The target is a Sel1 repeat family protein from an Alphaproteobacteria bacterium.

Target sequence: MADMSNGTADLQAQAEAGDAEAQFRYAQALQYGLGIPMDDDLSMQWYKASAKQGFERARFSLGEICKEGRIIPQDLMQAYVWYRTVADGGGELAAAGQEGCEEVLPYLTPEQVSQAKENATILQGRTT

Starting binder: MSKEEKIEELEEAIEVAVEEVEEIVEALKEDGGKESRQKIAGASSKLEDALNNIIMDINLLLQ

Here is the predicted structure of the unmutated complex.
Amino acid sequence: MADMSNGTADLQAQAEAGDAEAQFRYAQALQYGLGIPMDDDLSMQWYKASAKQGFERARFSLGEICKEGRIIPQDLMQAYVWYRTVADGGGELAAAGQEGCEEVLPYLTPEQVSQAKENATILQGRTT
Amino acid sequence: MSKEEKIEELEEAIEVAVEEVEEIVEALKEDGGKESRQKIAGASSKLEDALNNIIMDINLLLQ
Repeated sequence: MADMSNGTADLQAQAEAGDAEAQFRYAQALQYGLGIPMDDDLSMQWYKASAKQGFERARFSLGEICKEGRIIPQDLMQAYVWYRTVADGGGELAAAGQEGCEEVLPYLTPEQVSQAKENATILQGRTT
Repeated sequence: MSKEEKIEELEEAIEVAVEEVEEIVEALKEDGGKESRQKIAGASSKLEDALNNIIMDINLLLQ
């Protein structure tokens, strides 16, 4: 029987080498306990590393994580930030990102929305 | 959380997964344009998360 820790070790090595998709998949494994023990703090570190490289799935997942508040305290402003980067990124998840923005928007003040849009722009290096 | 409440969470995660599969199937009946592909990508991402939640919930119930 194949050793699942060996496959996870390969994924971990790829994530440490900077592969953005591997960082995302390793973060998932840590979040959901897929072949390794769950570790929420380490999962978040790897999601963020992947998202900093612009990996669309990681940014979308961070939006979902911030909205749900299961592995970190709920933070709807930060959820909007991540969703906004996805919505404006022009990738295949752009529509899902926009939907996420719309879902959380009613819970934010105008000041929070303005700040969140600015933060999203900084993350992507975008102007309007 | 009681065993009964965890089972209810599992049932809810299953319902989400079914909904996302149904959205994918509906989008596949369309002409494969950009809008259809975006619907499928979004639903597929949510389906993956729901399936991972199901696996996680089952493992937690077995502890």

None of these binders has been made or tested, so all structures and binding effects are predictions.

If you make Leu60Glu in this binder, predicted binding goes down sharply. Leu60, on the binder's second helix, rests against target Met38, and the glutamate variant has no reliable pose. A charged group is probably a poor partner for that nonpolar side chain, and the starting design remains the running best.

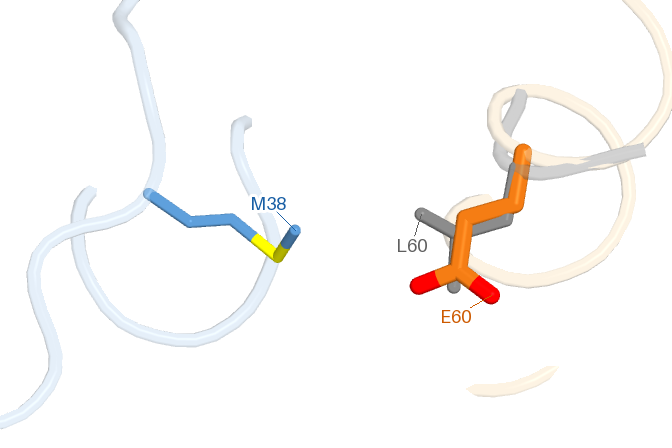
Leu60Glu laid onto the earlier pose near target Met38, with the old side chain gray, the new one orange and target residues blue. Throughout, dashed lines are the polar contacts of just the one model drawn; the text goes by what most predictions agree on, which may be fewer bonds.

The Asn52Arg variant is predicted to bind much worse. Binder Asn52 lies against target Tyr32, whereas with arginine the complex cannot be placed with confidence. The long, charged side chain may not fit here, so Asn52 stays.

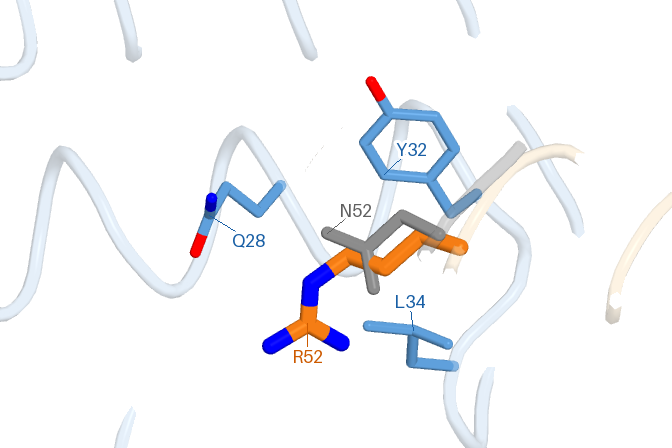
Asn52Arg with target Gln28, Tyr32 and Leu34.

Predicted binding after Asn53Arg: greatly improved. Asparagine only grazes target Tyr32 and Arg70, while arginine lies against the tyrosine ring. Its extra reach may help, apparently outweighing the nearby positive charge of Arg70. This becomes the running best.

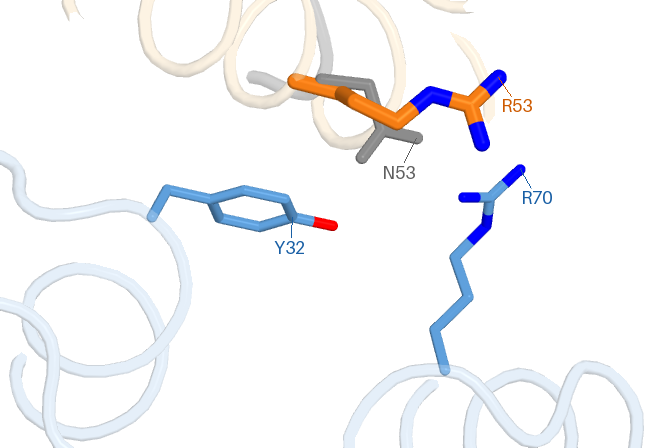
Asn53Arg with target Tyr32 and Arg70.

Make Arg53Glu, and modelled binding falls steeply. You might expect an acid to suit target Arg70, but in place of the arginine's contact with Tyr32 we get no dependable pose at all. Evidently that one neighboring charge is a poor guide, and Arg53 is kept.

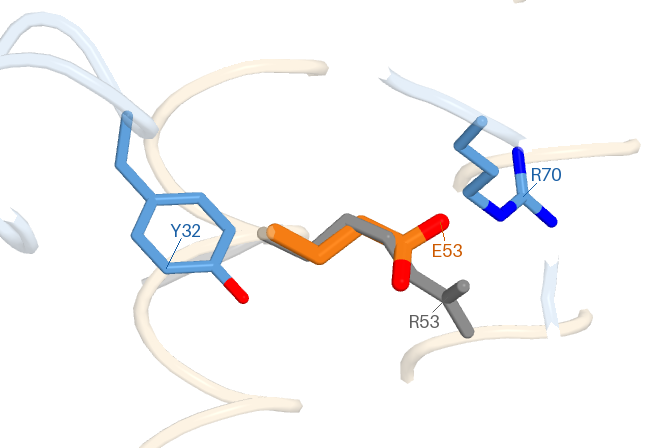
Arg53Glu laid onto the earlier pose near target Tyr32 and Arg70.

The Gln38Leu variant is expected to bind worse. On the second helix, Gln38 hydrogen-bonds to the backbone of target Gly91 and touches Ala95. Leucine cannot make that bond and sits against Glu92 instead, likely a poorer match for a nonpolar group. Gln38 stays.

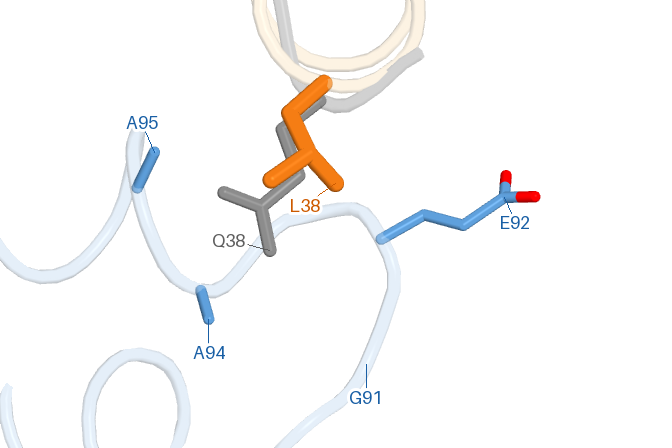
Gln38Leu with target Gly91, Glu92, Ala94 and Ala95.

Computed binding after Glu20Lys: improved. Neither residue at this first-helix position makes lasting contact with the target, so the contacts don't explain it. A less negative binder might suit this acidic target, but that is a guess. Lys20 joins the running best.

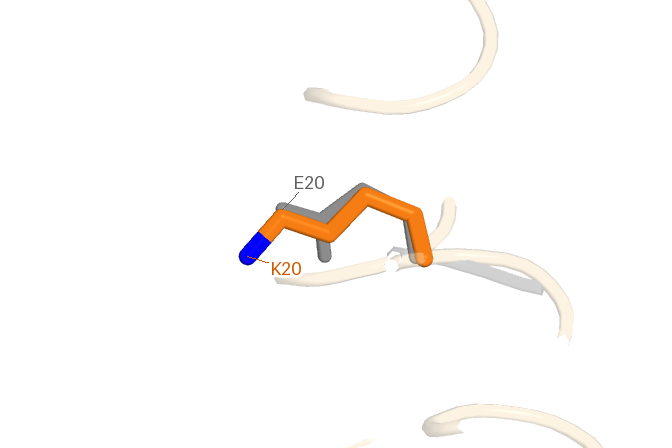
Glu20Lys, with no target residue close enough to draw.

If you make Glu12Val/Arg53Trp, predicted binding drops a long way. Valine gives up a faint contact between the first helix and target Arg70. In the running best, Arg53 touches target Tyr32 and Arg70 and also forms a salt bridge with Glu68; tryptophan keeps only the Arg70 contact. Those losses are plausible causes, but the two substitutions can't be separated, and neither is kept.

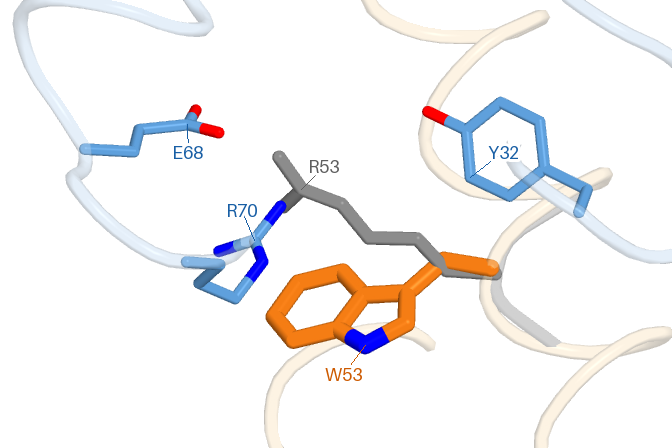
Arg53Trp with target Tyr32, Glu68 and Arg70.

The Glu12Arg/Asn52Gly variant binds worse in the model. Arg12 loses the glutamate's marginal contact with target Arg70, and Gly52, having no side chain, hardly reaches target Tyr32. Glycine also tends to destabilize helices. Either substitution could be responsible, and both are dropped.

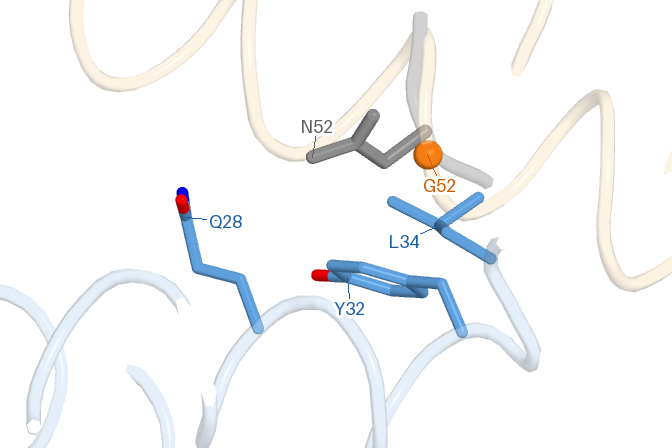
Asn52Gly with target Gln28, Tyr32 and Leu34.

Predicted binding after Lys46Arg: essentially unchanged. Both side chains lie along target Phe60 from the second helix. Arginine adds a salt bridge to target Glu64 but also comes close to the positive Lys67, and the two effects may cancel. The running best retains lysine.

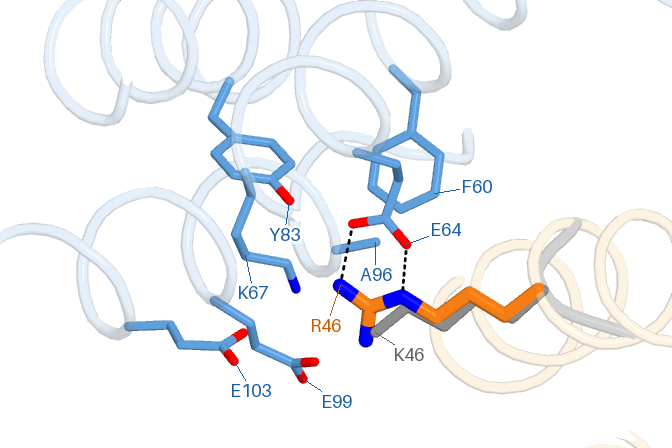
Lys46Arg with target residues including Phe60, Glu64 and Lys67.

With Arg53Ala, computed binding goes down. Alanine still touches target Tyr32 but loses the Glu68 salt bridge and the Arg70 contact. Elsewhere, binder Glu12 gains a salt bridge to target Arg70, and binder Ser45 no longer nestles against target Arg57. Merely touching the tyrosine seems insufficient, so arginine stays.

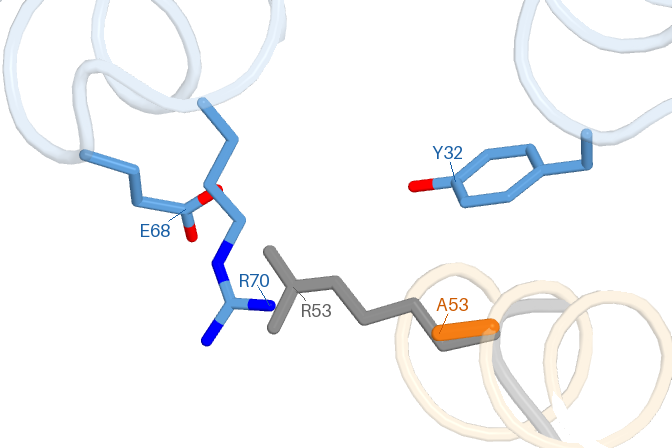
Arg53Ala with target Tyr32, Glu68 and Arg70.

The Ser45Asp variant is predicted to bind worse. Ser45, in the middle of the second helix, hydrogen-bonds to target Arg57 and fits against both it and Phe60. Aspartate forms a salt bridge with Arg57 and keeps the Phe60 contact, yet is not adopted. Tucking a charge beside an aromatic ring may cost more than the ion pair repays.

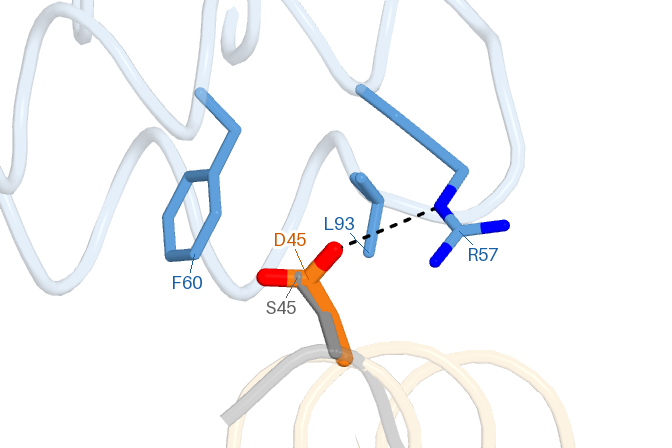
Ser45Asp with target Arg57, Phe60 and Leu93.

Modelled binding after Arg53Ala/Met56Gln: greatly reduced. Ala53 again keeps only its contact with target Tyr32. Gln56 preserves methionine's contacts with target Tyr32 and Met38, and adds hydrogen bonds to Arg70 and the Gln31 backbone. Even so, the pair fares worse than Arg53Ala did alone, suggesting that this patch prefers nonpolar methionine. The running best is unchanged.

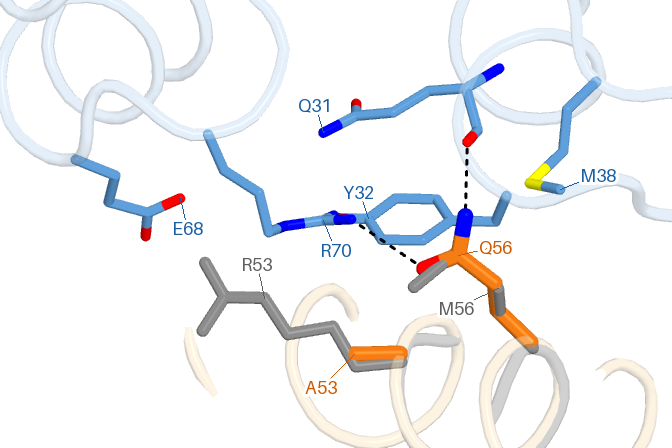
Arg53Ala/Met56Gln with target Gln31, Tyr32, Met38, Glu68 and Arg70.

If you make Ala41Leu, expected binding goes down. Both residues sit against target Glu92. The variant even gains a salt bridge from binder Arg37 to that glutamate, and a hydrogen bond from binder Gln38 to the target's Ala95 backbone. The contacts don't account for the loss, though leucine may be too bulky against this loop. Ala41 stays.

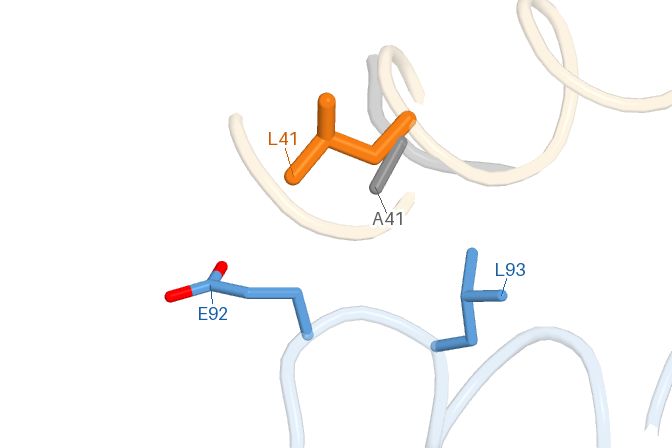
Ala41Leu with target Glu92 and Leu93.

The Arg53Lys variant is predicted to bind about equally well. Lysine keeps the salt bridge to target Glu68 without arginine's contacts to Tyr32 and Arg70. Set beside the other residues tried here, this suggests that a long, positive side chain matters more than any particular ring contact. Arg53 remains in the running best.

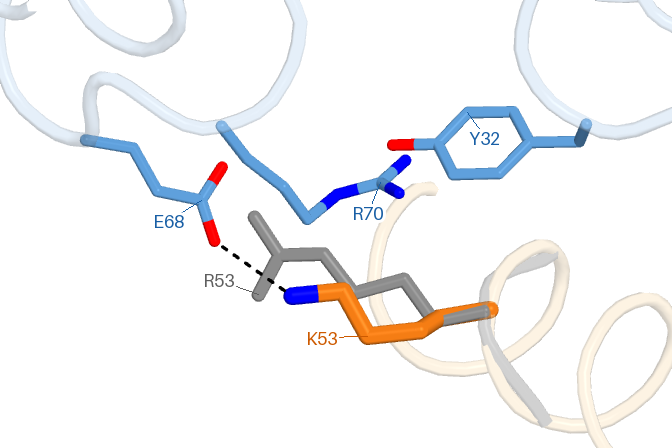
Arg53Lys with target Tyr32, Glu68 and Arg70.

Computed binding after Gln38Asn/Asn52Leu: reduced. The shorter Asn38 loses target Ala95 and only brushes Glu92, while Leu52 keeps target Tyr32 and adds Leu34. The added nonpolar contact doesn't rescue the pair, although we can't say which substitution does the harm. Neither carries forward.

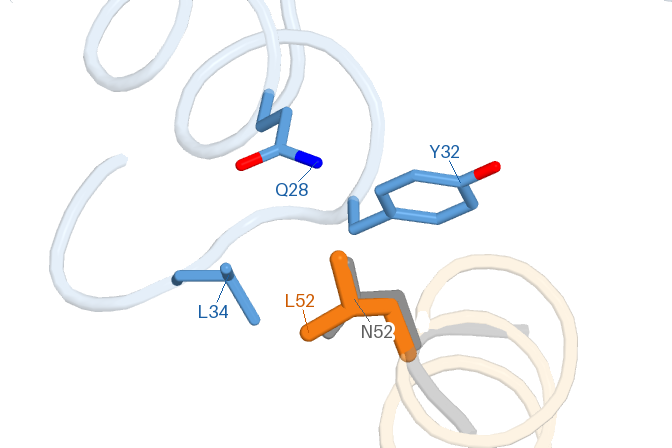
Asn52Leu with target Gln28, Tyr32 and Leu34.

Make Ile55Val, and predicted binding stays put. Either side chain just skims target Leu34, so removing one carbon probably matters little. Elsewhere, binder Arg37 gains a salt bridge to target Glu92, while binder Leu60 loses its contact with target Met38. Ile55 is retained.

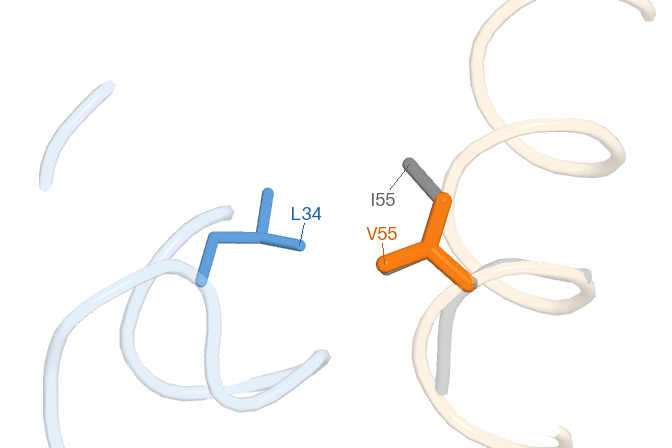
Ile55Val with target Leu34.

The Asn52Phe variant binds worse, by prediction. Phenylalanine extends asparagine's contact with target Tyr32 to take in Gln28 and Leu34 as well. Touching more of the target brings no benefit here, perhaps because the ring crowds the site, and Asn52 stays.

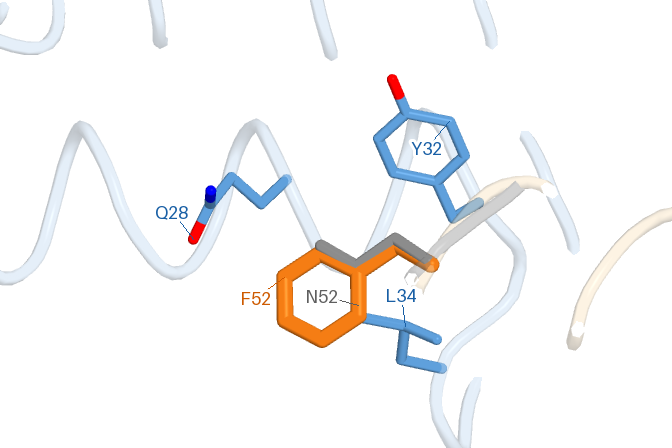
Asn52Phe with target Gln28, Tyr32 and Leu34.

Predicted binding after Ser45Ala/Asp57Leu: improved. Ala45 still fits against target Arg57 and Phe60, and hydrogen-bonds to that arginine through its backbone, so the serine hydroxyl looks dispensable. Binder position 57 has no lasting target contact as either residue, and binder Arg53 loses its salt bridge to target Glu68. Both new residues favor helices, and one negative charge is gone, but neither substitution can be credited alone. Both enter the running best.

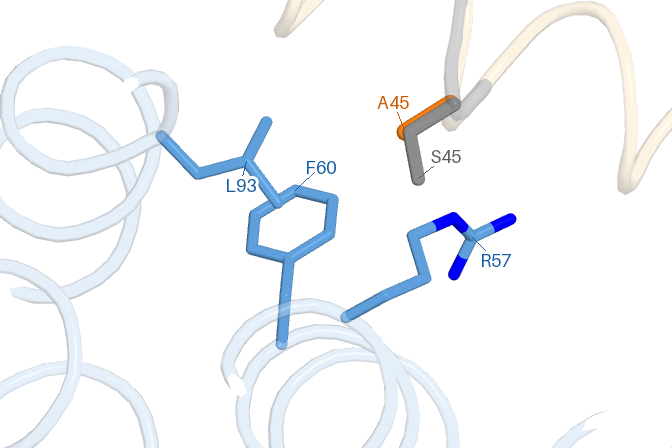
Ser45Ala with target Arg57, Phe60 and Leu93.

If you make Asn52Ile, modelled binding goes down sharply. Isoleucine keeps the contact with target Tyr32 and adds Leu34, much as leucine did. Its branched shape may sit awkwardly, though the contacts don't explain so large a drop. Every replacement tried here has been in a poorer design, which suggests that asparagine's modest size and polarity suit the site. It is kept.

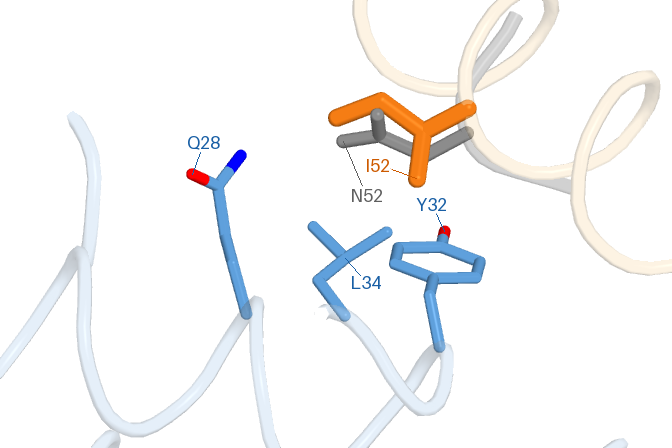
Asn52Ile with target Gln28, Tyr32 and Leu34.

The best design overall carries Glu20Lys/Ser45Ala/Asn53Arg/Asp57Leu. It has a confidently modelled interface and is predicted to bind far better than the start.

Final binder: MSKEEKIEELEEAIEVAVEKVEEIVEALKEDGGKESRQKIAGASAKLEDALNRIIMLINLLLQ

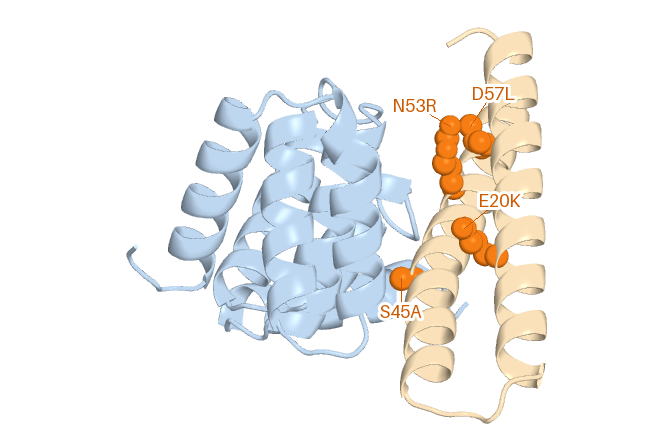
The final complex, with the target pale blue, the binder pale orange and side chains that differ from the start as orange spheres.

For this target, the predictions favor an interface carried by the binder's second helix. Around target Tyr32 and Met38, they favor asparagine at binder position 52, arginine or lysine at 53, and nonpolar Met56 and Leu60. Against target Arg57 and Phe60, position 45 does best small and uncharged, with lysine or arginine at 46. Binder Gln38 and a small Ala41 suit the region around target Glu92 and Ala95. Two salt bridges in the final model were never varied: binder Glu48 with target Arg25 and Arg57, and first-helix Glu9 with target Arg70. Away from the interface, Lys20 is also favored.

The predictions argue against acids at binder positions 45, 53 and 60, leucine at 38 or 41, and larger or more hydrophobic residues at 52. They also caution against choosing a substitution just because it adds a salt bridge or hydrogen bond, since several variants gain one and are still predicted to bind worse.